User: Which surface of acetone carboxylase from Actinomycetes does this nanobody cover?

Target: MTELICSAKGCRSAADWALRWNNPRLHTPDRRKTWLACDSHRQHLEHFLGARSFLRETIPVADLTADD

Starting nanobody: QVQLVESGGGLVQAGGSLRLSCAASGYTDDIDFDGWYRQAPGKERELVAGIDLFIGYLRYADSVKGRFTISRDNAKNTVYLQMNSLKPEDTAVYYCAATYMYHSGEAYWGQGTQVTVSS

Modelled complex:
Amino acid sequence: MTELICSAKGCRSAADWALRWNNPRLHTPDRRKTWLACDSHRQHLEHFLGARSFLRETIPVADLTADD
Amino acid sequence: QVQLVESGGGLVQAGGSLRLSCAASGYTDDIDFDGWYRQAPGKERELVAGIDLFIGYLRYADSVKGRFTISRDNAKNTVYLQMNSLKPEDTAVYYCAATYMYHSGEAYWGQGTQVTVSS
Repeated sequence: MTELICSAKGCRSAADWALRWNNPRLHTPDRRKTWLACDSHRQHLEHFLGARSFLRETIPVADLTADD
Repeated sequence: QVQLVESGGGLVQAGGSLRLSCAASGYTDDIDFDGWYRQAPGKERELVAGIDLFIGYLRYADSVKGRFTISRDNAKNTVYLQMNSLKPEDTAVYYCAATYMYHSGEAYWGQGTQVTVSS
């Protein structure tokens, strides 16, 4: 299993959460981009995306699918 | 600040190939490459090839599937678009885009590189 690593700067922890987001000024509405977070950085990264209302859902990484 | 510079465009005959490069420079930590877009005169900008960088998923516009390939060189902070079997309808200005994580997902764009495919 390829290990997914927290996207926070300098973090090397395994990610537990996938933050699925969309920037309407860049993306079509159906597109999702993913930031990865460990438990320690989940809220921090959610706040960055939430400040612009880009966050769409936070799911466990186990729920990611190959079809995106 | 992050700067994105596209290169590799030009004039090519139909059926030919080009490879575009998008190099990031400046403060490139935490860059989240988004993909390649194109805009032809009188048309809206469209996604050509996208990458969901941290999970490694790729997507392509239907019109380019099987002909174009997006790839990345992490050591060079560069993404590429290999364009094969080019058609006149691929003629456009091609842009790369990225987001910067600590700017709340705000988009950064390159200046664009012209691709012209003659019949």

Advisor: It covers the target's K33–L36 strand, loops bearing K9, L26 and R31, and a helical patch around F48. Numbering is sequential along each chain, not by antibody convention. All structures and outcomes here are computed, not measured.

User: The first candidate has M101Q and Y102W in CDR3. M101 touches target S7 and W35, and Y102 touches target K9 and F48. Do these mutations weaken the interaction?

Advisor: Yes, the predicted interaction weakens, so the starting design stays. Q101 keeps only target W35. W102 lies against the helix but loses the hydrogen bond to target K9's backbone, a possible cost.

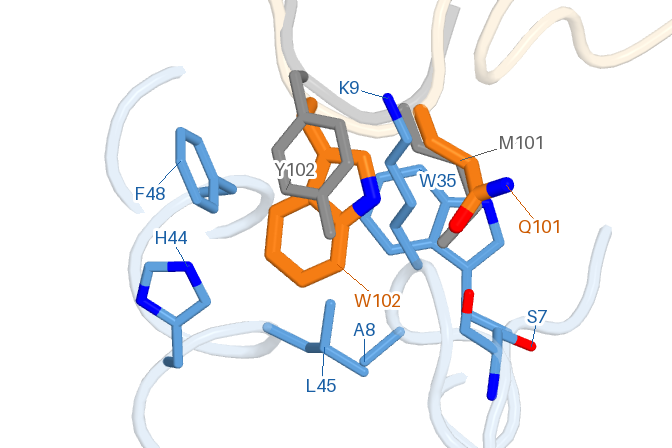
M101Q and Y102W near target K9, W35 and F48, with old side chains gray, new ones orange and target residues blue. Here and below, any dashes link polar atoms that lie close in one sampled model; the text goes by what most predictions agree on, which may be fewer bonds.

User: CDR1's F33 hydrogen-bonds through its backbone to target K33; CDR2's D52 forms a salt bridge with target R20. Is binding worse or better with F33M and D52L?

Advisor: Worse, as modelled. M33 keeps the backbone bond, but leucine cannot form the salt bridge. That may explain why the binder shifts and its F54 leaves the target.

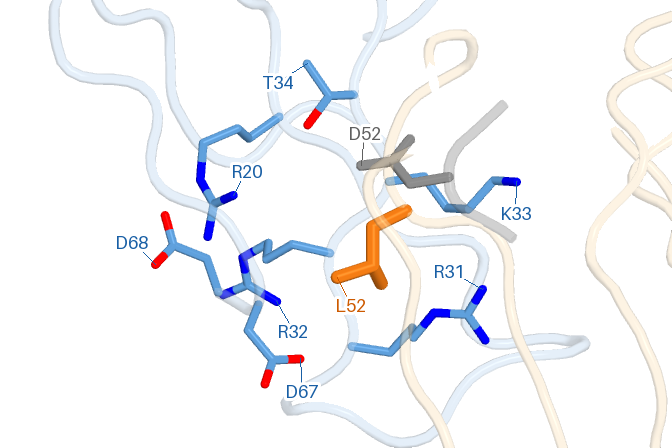
D52L near target R20, R31 and T34.

User: CDR1's D30 rests against target K9, while CDR2's L53 has no stable contact. Is D30N with L53F an upgrade?

Advisor: Yes, a predicted upgrade, and both carry forward. N30 adds a hydrogen bond to target S7's backbone, while F53 grazes target K33. Asparagine's amide can donate hydrogen bonds, which plausibly helps, though neither mutation is tested alone.

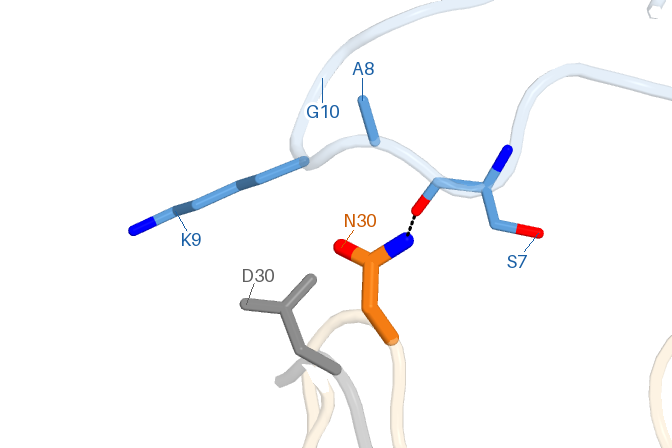
D30N near target S7, A8 and K9.

User: CDR1's D34 forms salt bridges with target R31 and K33, which CDR2's I51 holds through its backbone. Do D34N and I51M undermine the best design so far?

Advisor: Yes, predicted binding falls sharply. No reliable placement emerges; losing the negative charge beside those basic residues is a likely cause.

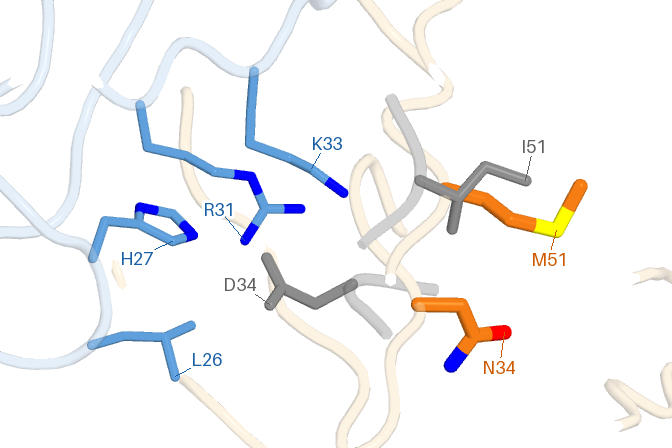
D34N and I51M overlaid on the earlier pose, near target R31 and K33.

User: Binder D34 also hydrogen-bonds to target H27, and CDR2's Y57 lies against target T65 and A66. Is D34T with Y57M enhancing, neutral or detrimental?

Advisor: Strongly detrimental to computed affinity. The binding geometry is uncertain, but short, neutral threonine probably cannot replace the carboxylate.

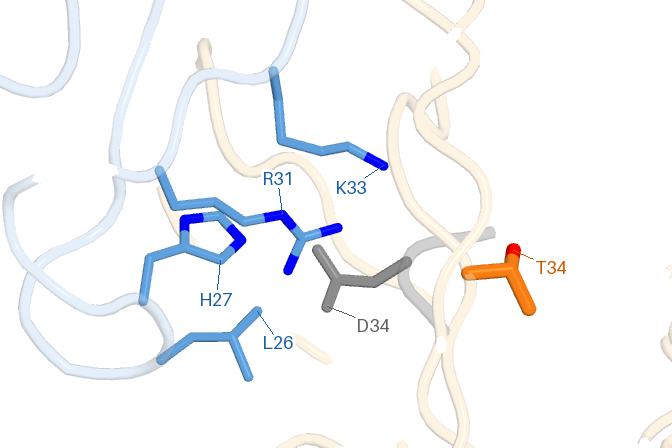
D34T overlaid on the earlier pose, near target H27 and R31.

User: Binder D34 touches target L26 too, and M101 now meets target S7, W35 and L45. Briefly, what is the effect of D34F with M101V?

Advisor: Very negative, in the prediction. The complex is too uncertain to read; a bulky ring presumably suits aspartate's charged surroundings poorly.

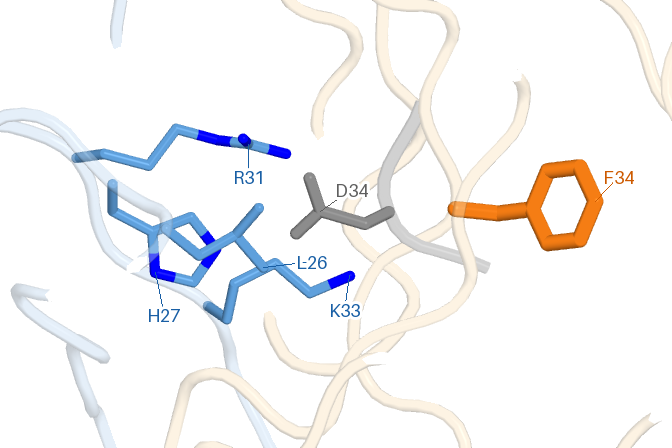
D34F overlaid on the earlier pose, near target L26 and R31.

User: In CDR2, L58 brushes target D67, and R59 pairs with target D30 beside the target's positive R31. Do L58G and R59I weaken the interaction?

Advisor: Yes, the modelled interaction weakens. I59 still touches target R31, but the binder shifts. Losing the salt bridge, or loosening the backbone with glycine, may outweigh any relief from repulsion.

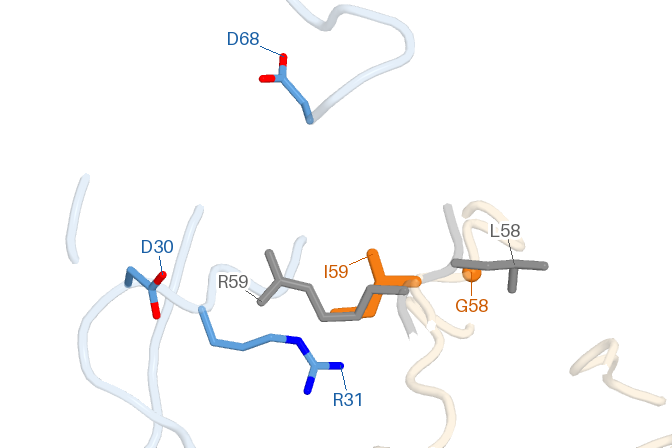
L58G and R59I near target D30 and R31.

User: Is binding worse or better with Y57H and L58T, where the binder's tyrosine meets target T65 and A66 and its leucine skims target D67?

Advisor: Better, by prediction, and both join the best design so far. H57 keeps target A66, and T58 has no lasting contact. Across the interface, the backbones of binder H103 and S104 gain hydrogen bonds to target R52. These may help; the local contacts don't explain the gain.

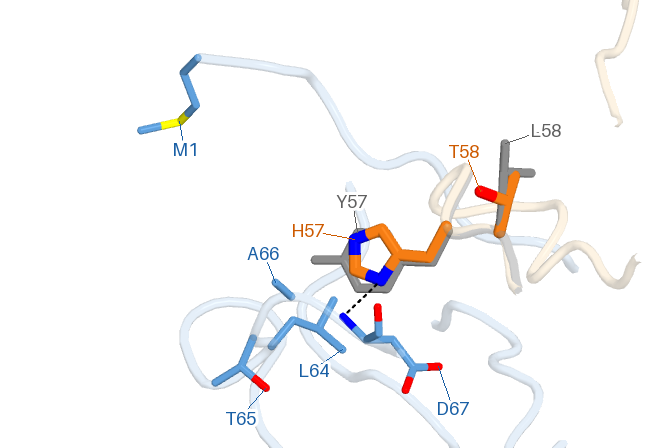
Y57H and L58T near target T65, A66 and D67.

User: Binder I51 makes backbone bonds to target R31 and K33, and F53 grazes the latter. Is I51R with F53R an upgrade?

Advisor: No, a large predicted downgrade. R51 loses the bond to target R31, and R53 finds no steady partner. This basic stretch probably repels added positive charge.

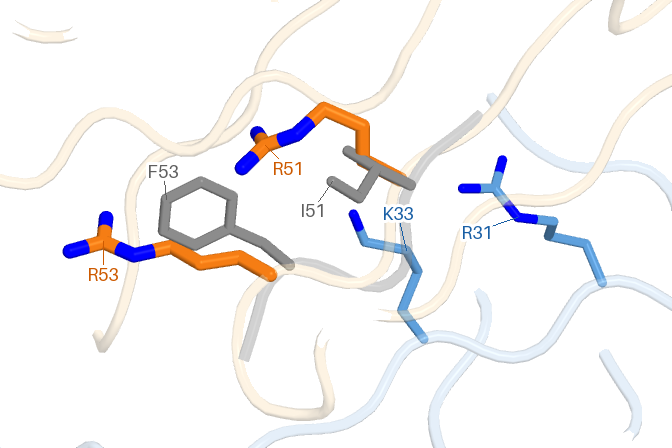
I51R and F53R near target R31 and K33.

User: Binder H57 touches target A66, and Y102 now spans target A8, K9, H44 and L45. Do H57K and Y102K undermine binding?

Advisor: Yes, they are expected to. K57 hydrogen-bonds to target A66's backbone, but K102 merely brushes target R52. Losing the ring's broad packing seems the likelier cost.

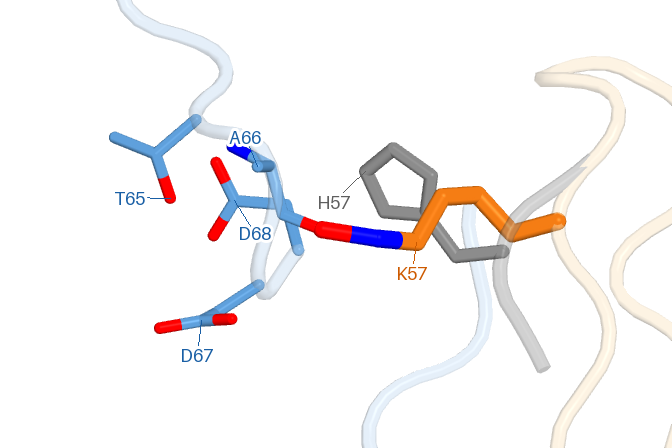
H57K near target A66 and D67.

User: Binder D34 retains its salt bridge to target R31, and CDR3's H103 has a backbone bond to target R52. How would you classify D34M with H103P?

Advisor: Highly detrimental to predicted affinity, with no dependable pose. Methionine removes the charge and proline constrains the backbone, so either could be responsible.

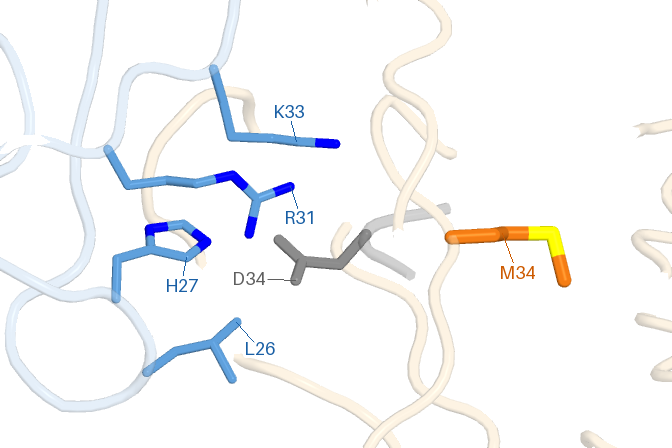
D34M overlaid on the earlier pose, near target H27 and R31.

User: CDR2's F54 sits against target S7, W35 and L36, and CDR3's A107 against target L26. What is the effect of F54L with A107W?

Advisor: Strongly negative, as computed. L54 loses target S7. W107 reaches target W21, N23 and H27 as well, but binder D34 loses its contact with target L26, suggesting crowding. More contacts need not mean a better fit.

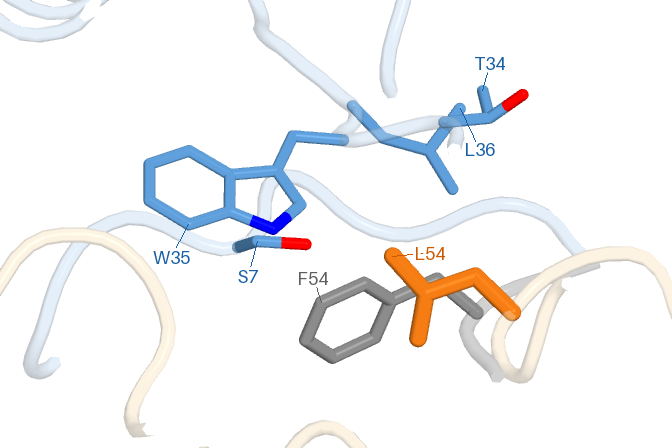
F54L near target S7, W35 and L36.

User: CDR1's D32 pairs with target K33 and hydrogen-bonds to target W35, while D34 pairs with target R31. Do D32N and D34I weaken the interaction?

Advisor: Yes, the predicted interaction is far weaker. The binder cannot be placed reliably, plausibly because both acids facing the basic patch are gone.

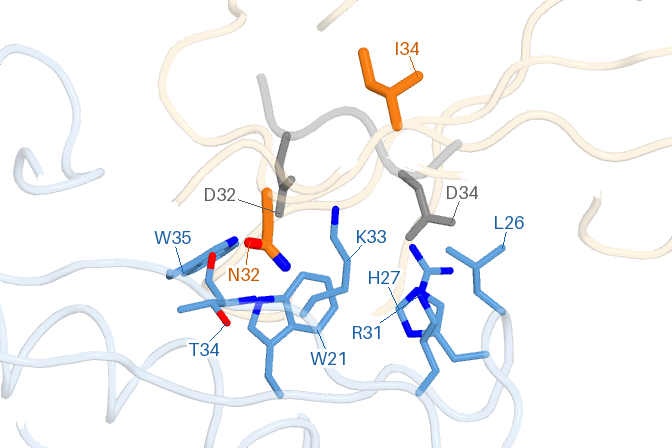
D32N and D34I overlaid on the earlier pose, near target R31, K33 and W35.

User: Binder R59 pairs with target D30, and M101 touches target S7 and W35. Is binding worse or better with R59Y and M101L?

Advisor: Predicted binding is worse. L101 keeps methionine's partners, but Y59 only skims target R31 and R32, again suggesting that the salt bridge matters.

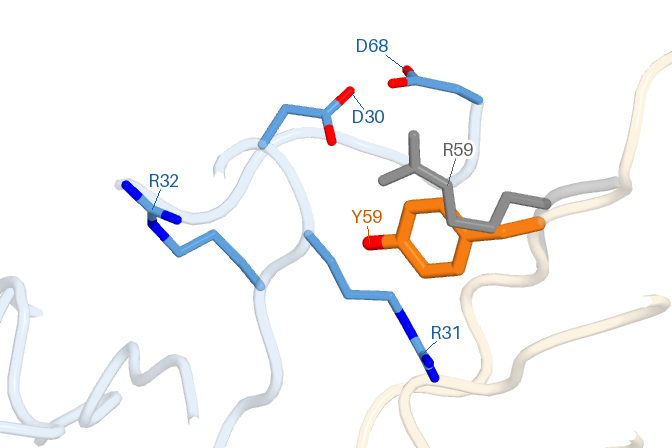
R59Y near target D30, R31 and R32.

User: Binder D32 engages target K33 and W35, and H57 meets target A66. Is D32Y with H57F an upgrade?

Advisor: No, a steep computed downgrade. F57 contacts target T65 and A66, while Y32 rests on target W35 without aspartate's polar bonds. Their loss may be the cost, along with that of binder D52's bridge to target R20.

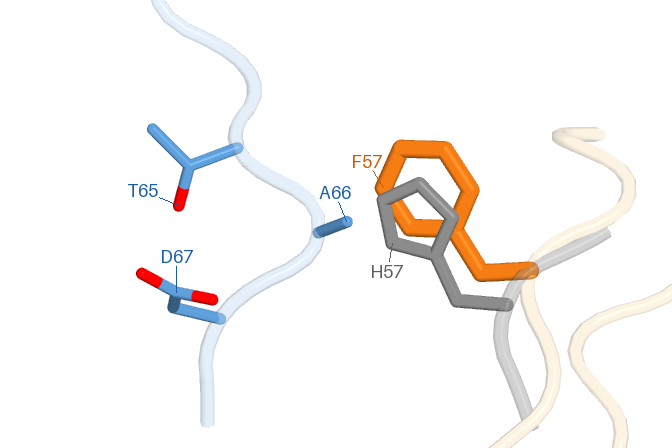
H57F near target T65 and A66.

User: Binder D52 bonds with target R20 and T34, while F53 lightly touches target K33. Do D52S and F53Y undermine the best design so far?

Advisor: Yes, modelled binding suffers. S52 hydrogen-bonds to target D68 instead, and Y53 has no stable partner. Neutral serine likely cannot replace aspartate's network.

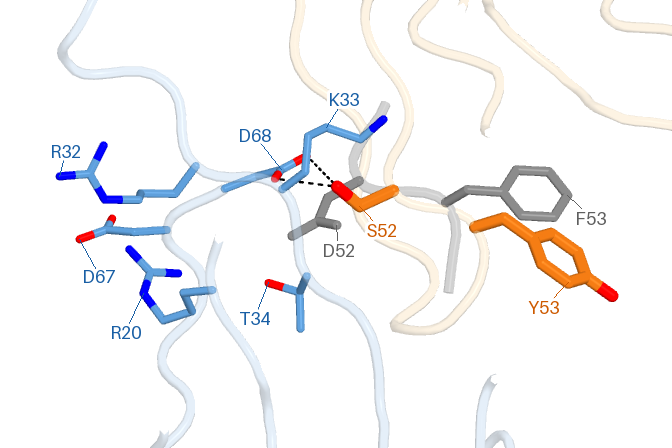
D52S and F53Y near target R20, T34 and D68.

User: How would you classify a candidate with D52S and Y102V, replacing the binder's partner for target R20 and its ring between target K9 and L45?

Advisor: Detrimental to expected affinity. S52 makes only glancing contacts, and V102 just reaches target R52. Lost charge pairing and lost packing probably both contribute.

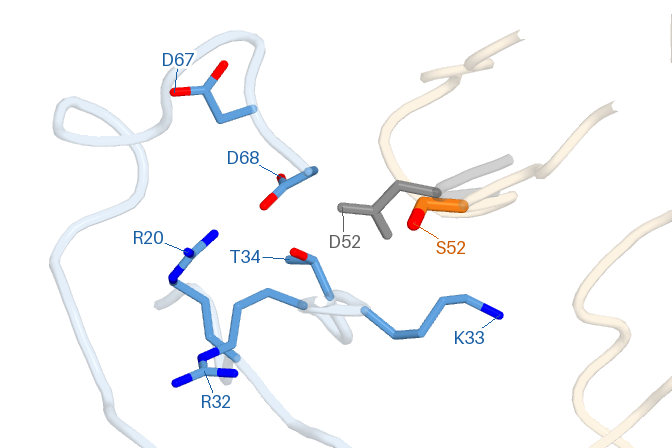
D52S near target R20, K33 and T34.

User: Which design is best overall?

Advisor: The one carrying D30N, L53F, Y57H and L58T, which has a confidently modelled interface and better predicted binding than the start.

Final nanobody: QVQLVESGGGLVQAGGSLRLSCAASGYTDNIDFDGWYRQAPGKERELVAGIDFFIGHTRYADSVKGRFTISRDNAKNTVYLQMNSLKPEDTAVYYCAATYMYHSGEAYWGQGTQVTVSS

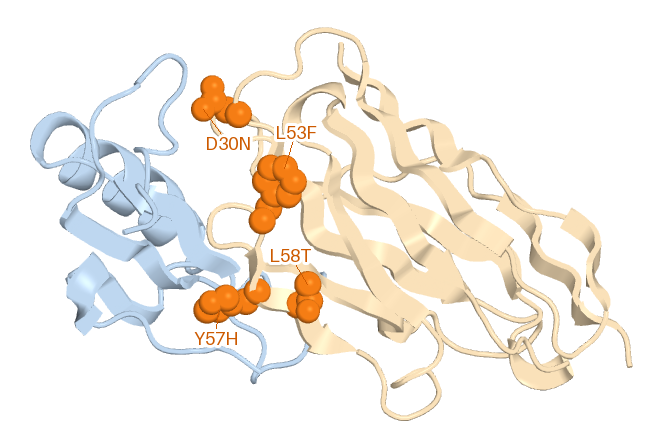
The final complex, with the target pale blue, the binder pale orange and mutated side chains as orange spheres.

User: What does this target want from a binder?

Advisor: The predictions favor aspartates at binder positions 32, 34 and 52, facing target K33, R31 and R20 respectively. The case is strongest at 34, where every candidate replacing it fares far worse. They also favor arginine at 59 for target D30, a hydrogen-bond donor at 30, and packing from binder F54, M101 and Y102, with a small residue at 107. Binder positions 53, 57 and 58 accept some change.

They argue against neutralizing those acids, adding positive charge beside target R31 and K33, or shrinking the aromatic side chains at 54 and 102. Because the mutations come in pairs, each single-position preference remains an inference.